# Tuning a Minibinder Against a Blue Copper Domain

The target, from a blue (type 1) copper domain-containing protein: MKTPLLALAIGLSISLPVFADTPAGGYAFGHPAKAAEADRTVQITLGDMYYEPAELDVKAGETVRFVLKNTGALLHEFNLGDAAMHASHQKEMLQMQQMGMLTPTGMNHDMGQMDHSKMGHDMAGMDHGAMMKHDDPNSVLVEPGKTAELTWTFSAATGLEFACNIPGHYQAGMVGRLKVTP

The starting minibinder, 71 residues long: DDDDIEYEEEILRIMRIILEVMERDIRENGGPNPPPKRSVRVLREKIEEMERYLRDNRDDDDEDDDRRRRQ

The predicted pose of the binder on its target:
């Protein structure tokens, strides 16, 4: 029997209290960094349902600047985390998609279609970072034909992946293995 | 759990939509950035695997209830 396609260990968390998802201080596998701090630059191609390369070795303490080029026709994500983090984020992204914030090729920046452009500083509350949902430092979305960057300093970790958590993409195999060696 | 099954059924529905878009783009002379045929094949295989998984897990729950009644 092949490895189960679905990791069903994740309980359903449809109710959306603010998860204690702390971007800057809470990553066991390291922290975000500036591109100028990078020890090396790695280019990764995002295709439709794959990464190239799909495996990467890094050293604990190493800072890597990822240059992420989407050559496919669909919106893709590059997200650093273990499988449980990815599964949890997939549920969040499904909600974003159901709210009209994600489309197959991009992000919808029109405030969820229901905002009557309450302009001015009422919109200042919408700049809460956490409200945008995809403003996590360990992740970036890359639209078709575009290039994006993410720089990260790694700590020792096991089971680390880079993955696309757009609904359906992880399940379709858009996952890469990231091995952190001492 | 019924909520987990509903979630995965929604993901499967989305995967089928993605497949249809990719296949259409290939049929229409690839469009501007056609998906590779390998990616379409992998997605088909993953869809079939997920369909089997959901069928087996949903049927197991129903079958267990039926077995208790019949036994």

The binder's first helix lies against target Met49, Lys91, Leu94, Pro167, Gly168 and Gln171. Its connecting loop meets target Tyr50, and its second helix reaches target Asp48 and Ala172. All structures and binding effects here are computed predictions, not experimental findings.

Each design makes swaps in the parent sequence, the best binder so far. Residues belong to the binder unless marked as the target's.

## Design 1

Problem: Ile18 rests against target Met49, while Val21, also in the first helix, has no steady partner. Should I expect Ile18 to Asp with Val21 to Ile to boost binding?

Solution: Yes, a large boost is predicted, and this becomes the parent sequence. The binder shifts, and Asp18 hydrogen-bonds to target His169 while touching target Met49 and Leu74. The larger Ile21 reaches target Leu74, Pro104 and Thr105. Both the polar bond and the added hydrophobic packing may contribute.

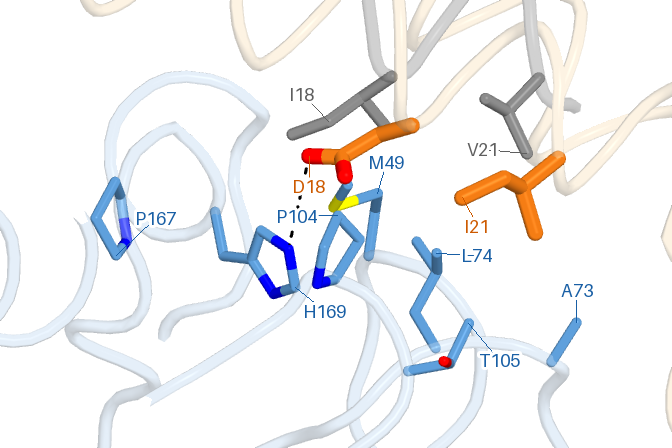
Ile18 to Asp and Val21 to Ile, with old side chains gray, new ones orange, and target residues, including Met49, Leu74 and His169, blue. Throughout, dashed lines are the polar contacts of just the one model drawn; the text counts only contacts that most of the models share.

## Design 2

Problem: Ile17 grazes target Pro104, Asp18 bonds to target His169, and the backbone of loop residue Asn33 bonds to target Thr71. Does combining Ile17 to Asp, Asp18 to Tyr and Asn33 to Ser improve binding?

Solution: No, the prediction is a large regression. Tyr18 touches target His169 without a hydrogen bond, Ser33 only brushes target Thr71, and Asp17 has no lasting contact. The lost hydrogen bonds are a plausible cause.

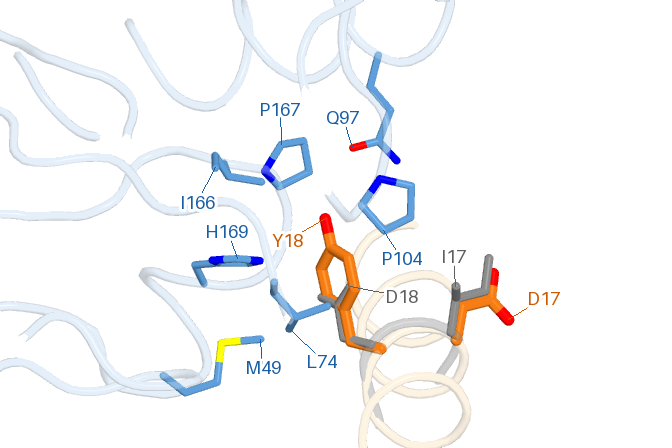
Asp18 to Tyr and Ile17 to Asp, with target Met49, Leu74, Pro104 and His169.

## Design 3

Problem: Loop residue Pro32 skims target Asp48, Thr71 and Gly72; Asp56, in the second helix, has no steady contact. Is Pro32 to Thr with Asp56 to Glu a gain, a loss or neutral?

Solution: Neutral, as modelled, so the parent sequence stays. Thr32 remains marginal and Glu56 finds no partner, which probably explains why little changes.

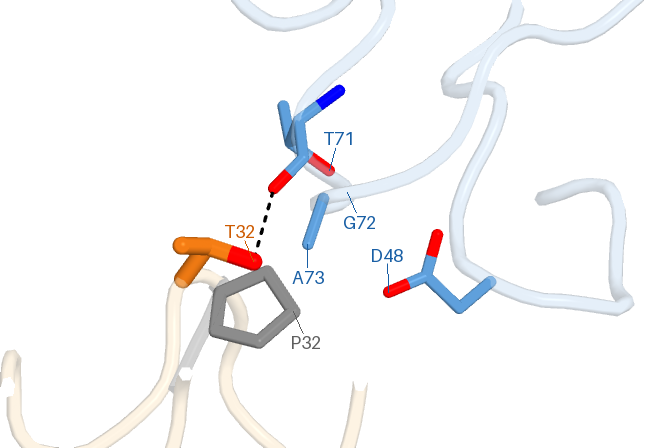
Pro32 to Thr, with target Asp48, Thr71 and Gly72.

## Design 4

Problem: Glu10, in the first helix, leans on target Leu94, and Pro32 sits at the fringe. How would you describe the impact of Glu10 to Lys with Pro32 to Thr?

Solution: Negligible, by prediction, and neither swap is kept. Lys10 still meets target Leu94 and adds target Gln98. The tolerated charge reversal suggests this contact relies on the side chain's carbon stem.

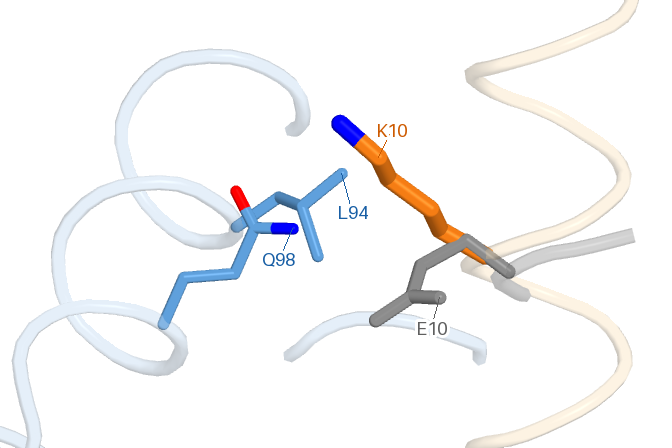
Glu10 to Lys, with target Leu94 and Gln98.

## Design 5

Problem: Glu8, in the first helix, has no steady partner, and loop residue Pro34 brushes target Tyr50. True or false: Glu8 to Met with Pro34 to Gly would outperform the parent sequence.

Solution: True, it is predicted to bind better, and both swaps carry forward. Neither new residue holds the target, so direct contacts do not explain the gain. Pro36 now meets target Tyr50 and Lys46 meets target Gln171, perhaps because a more flexible loop settles differently.

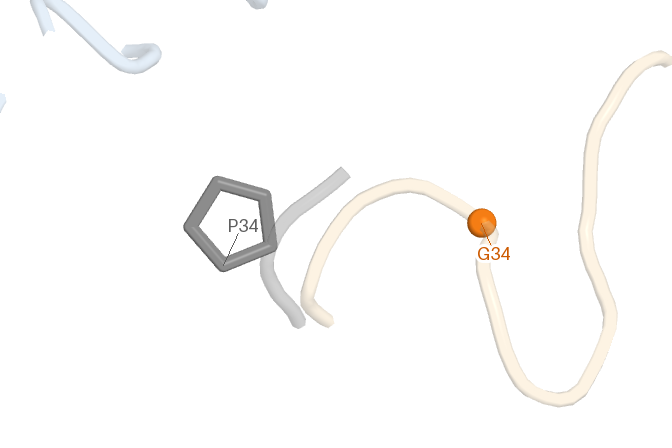
Pro34 to Gly, with the old binder laid onto the new pose and no target residue near enough to draw.

## Design 6

Problem: In the second helix, Ser39 hydrogen-bonds to the backbone of target Asp48, and Leu43 grazes target Met49 and Ala172. Does Ser39 to His with Leu43 to Trp reduce affinity?

Solution: Yes, predicted affinity falls sharply. His39 trades the hydrogen bond for contact with target Tyr50, Trp43 presses on target Met49 and Ala172, and Lys46 leaves target Gln171. The missing bond, the added bulk or both may be responsible.

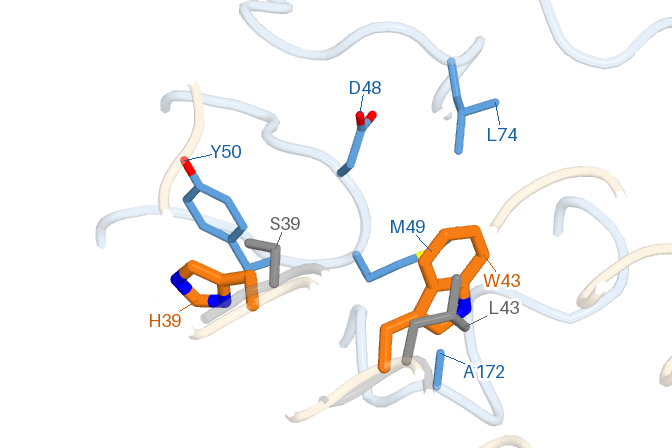
Leu43 to Trp and Ser39 to His, with target Asp48, Met49, Tyr50 and Ala172, and the old binder laid onto the new pose.

## Design 7

Problem: Glu10 touches target Leu94, Ile11 touches target Pro167, and Ile21 covers target Leu74, Pro104 and Thr105. Should I expect Glu10 to Asn, Ile11 to Asn and Ile21 to Met to boost binding?

Solution: No, expect a steep decline. Asn10 keeps its partner, but Asn11 exchanges packing for a hydrogen bond to the backbone of target Gly168. Met21 misses target Thr105, and Pro36 leaves target Tyr50. The new bond apparently cannot repay the lost packing.

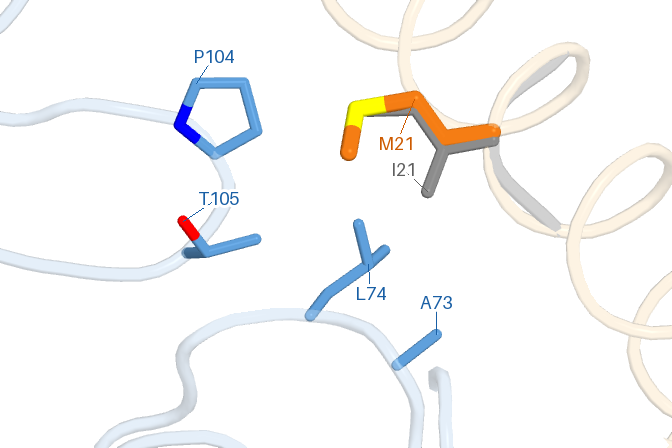
Ile21 to Met, with target Leu74, Pro104 and Thr105.

## Design 8

Problem: In the first helix, Tyr7 lies against target Lys91 and Leu94, and Met22 against target Asp48, Met49 and Leu74. Is Tyr7 to Trp with Met22 to Gln an improvement?

Solution: No, a regression is predicted. Trp7 loses target Lys91, and the more polar Gln22 loses target Met49. Either loss could account for it.

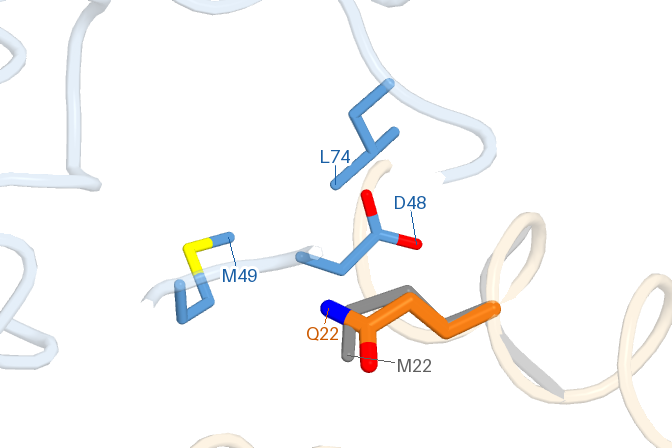
Met22 to Gln, with target Asp48, Met49 and Leu74.

## Design 9

Problem: Glu10 and Ile11 rest on target Leu94 and Pro167, respectively. Is Glu10 to Asn with Ile11 to Asn a gain, a loss or neutral?

Solution: A predicted loss. Asn10 retains its contact, but Asn11 only skims target Leu94, Pro167 and Gly168, suggesting that this patch prefers a hydrophobic partner. Design 7 differs only by Met21 and fares worse still, which favors the branched Ile there.

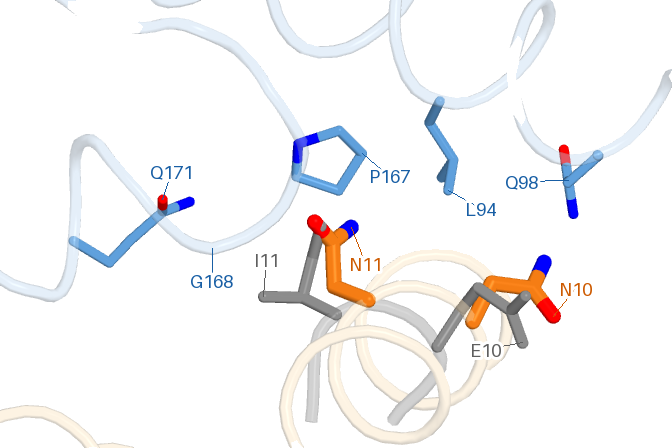
Ile11 to Asn and Glu10 to Asn, with target Leu94, Pro167 and Gly168.

## Design 10

Problem: Tyr7 meets target Lys91 and Leu94, while Met22 spans target Asp48, Met49 and Leu74. How would you describe the impact of Tyr7 to Trp with Met22 to His?

Solution: Strongly negative, by prediction. Trp7 makes only glancing contacts. His22 hydrogen-bonds to target Asp48 but gives up target Met49 and Leu74. Only position 22 differs from Design 8, so the deeper drop plausibly reflects a further loss of hydrophobic contact there.

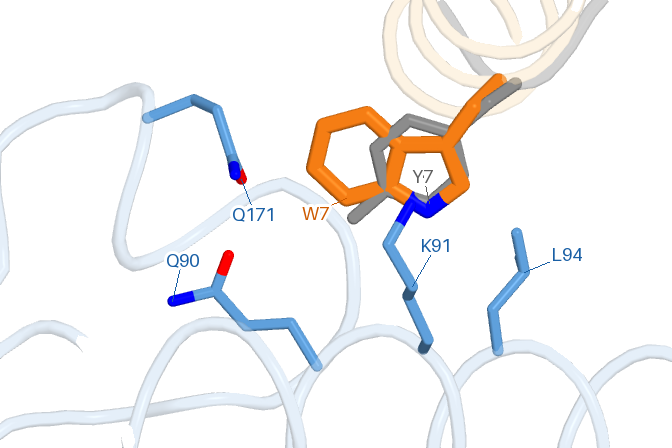
Tyr7 to Trp, with target Gln90, Lys91, Leu94 and Gln171.

## Design 11

Problem: In the first helix, Met15 covers target Gly168, and Asp25 touches target Ala73 near the like-charged target Asp48. True or false: Met15 to Ala with Asp25 to Glu would outperform the parent sequence.

Solution: False, it is predicted to underperform badly. Ala15 has no steady contact and Met22 loses target Met49, while Glu25 keeps target Ala73. Removing methionine's reach is the likelier cause, apparently outweighing new contacts such as a hydrogen bond from Tyr7 to target Gln171.

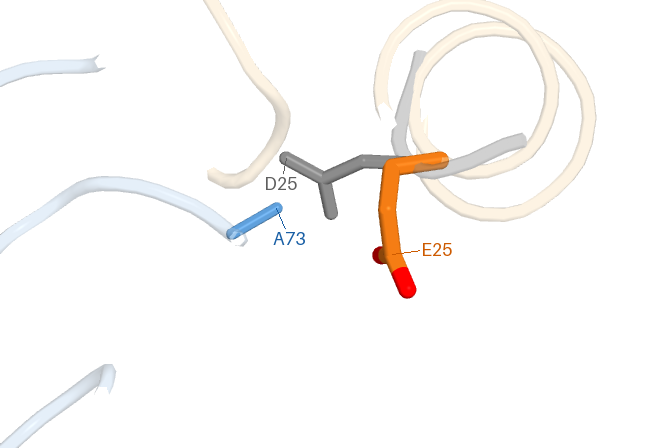
Asp25 to Glu, with target Ala73 and the old binder laid onto the new pose.

## Design 12

Problem: Leu43 lightly touches target Met49 and Ala172; Asp4 and Tyr53, one in each helix, have no steady partners. Does combining Asp4 to Glu, Leu43 to Gln and Tyr53 to Trp reduce affinity?

Solution: No, predicted affinity increases, and all three swaps enter the parent sequence. Gln43 settles against target Met49, while Glu4 and Trp53 stay unengaged. Ile11 gains target Gln171, and Met15 and Lys46 gain target Ala172, though some other contacts lapse. The unbranched glutamine may fit better, but its effect is not isolated.

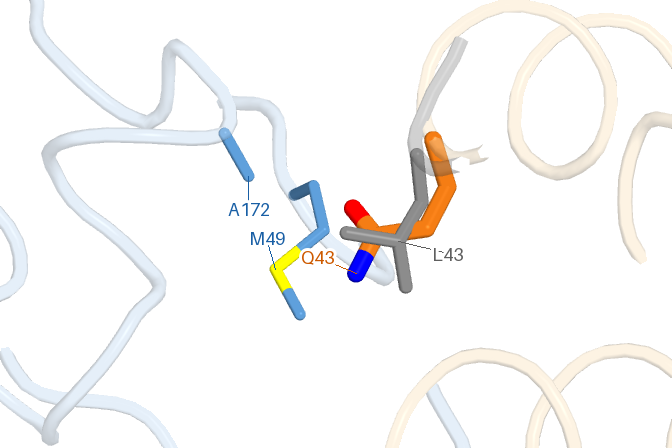
Leu43 to Gln, with target Met49 and Ala172.

## Design 13

Problem: Ile11 contacts target Pro167 and Gln171, Ile17 grazes target Pro104, and Met50, in the second helix, meets target Gln171. Should I expect Ile11 to Leu, Ile17 to Thr and Met50 to Leu to boost binding?

Solution: No, expect a decline. Leu11 and Thr17 keep the same partners, but Leu50 loses target Gln171. Leucine's shorter reach is a possible cause.

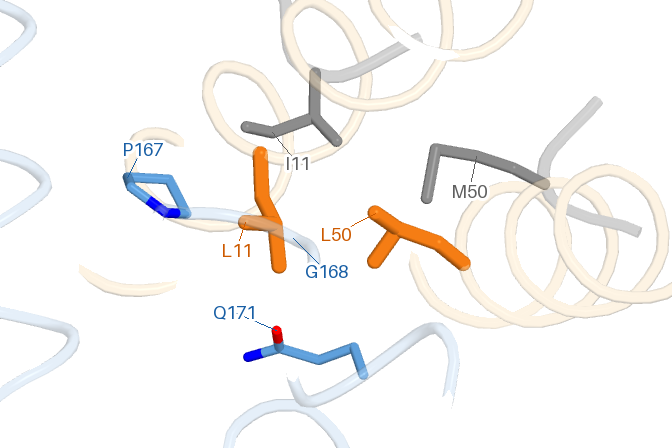
Ile11 to Leu and Met50 to Leu, with target Pro167, Gly168 and Gln171.

## Design 14

Problem: Tyr7 rests on target Leu94; Asn57 and Asp59, in the second helix, lack steady contacts. Does combining Tyr7 to Phe, Asn57 to Arg and Asp59 to Gly improve binding?

Solution: No, modelled binding is neither better nor worse, and the parent sequence stays. Phe7 touches target Lys91 and Leu94, while Arg57 and Gly59 find no partners. The tyrosine hydroxyl seems dispensable.

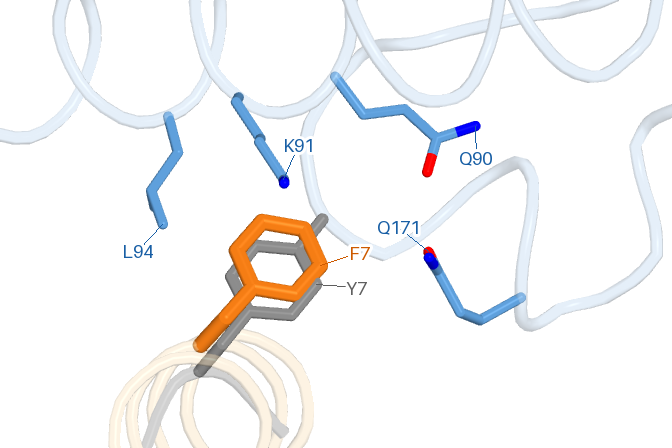
Tyr7 to Phe, with target Lys91 and Leu94.

## Design 15

Problem: Tyr7 touches target Leu94, and Val42, in the second helix, brushes target Ala172. Is Tyr7 to Phe with Val42 to His a gain, a loss or neutral?

Solution: Neutral, as computed, so neither swap is kept. Phe7 again meets target Lys91 and Leu94, and His42 hydrogen-bonds to the backbone of target Ala172. That bond may merely replace one to water.

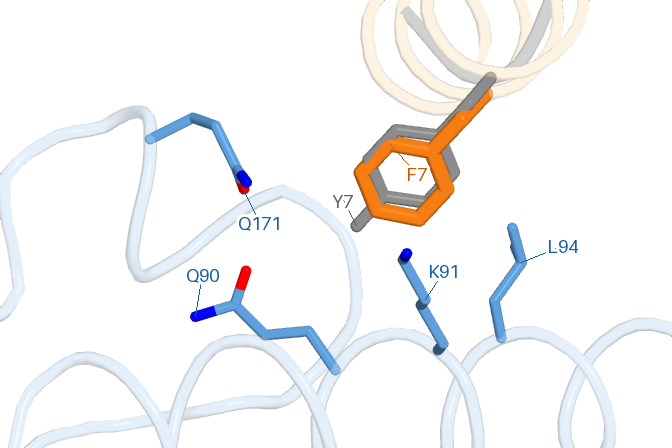
Tyr7 to Phe, with target Gln90, Lys91, Leu94 and Gln171.

## What the target wants

The best overall is Design 12, predicted to bind far better than the start: DDDEIEYMEEILRIMRIDLEIMERDIRENGGPNGPPKRSVRVQREKIEEMERWLRDNRDDDDEDDDRRRRQ

It accumulates the swaps of Designs 1, 5 and 12.

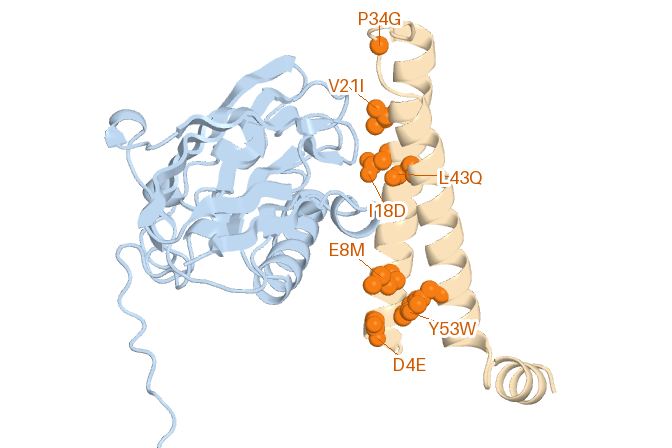
The final complex, with the target pale blue, the binder pale orange and side chains that differ from the start as orange spheres.

The predictions favor a largely hydrophobic face on the first helix: Tyr or Phe at position 7 against target Leu94, Ile11 and Ile14 on target Pro167, Met15 over target Gly168, and Ile21 and Met22 around target Leu74. Position 10 accepts Glu or Lys. Asp18 with Ile21 gives the largest predicted gain, although the hydrogen bond to target His169 does not appear in the final model.

On the second helix, they favor a small hydrogen-bonding Ser39 and long, flexible Gln43 and Met50. They disfavor bulky rings at positions 18, 39 and 43, Trp at 7, polar replacements at 11 and 22, Met at 21, and shorter side chains at 15 and 50. Most of these preferences come from combined swaps and remain inferences. Designs that trade hydrophobic packing for a new hydrogen bond are predicted to fare poorly.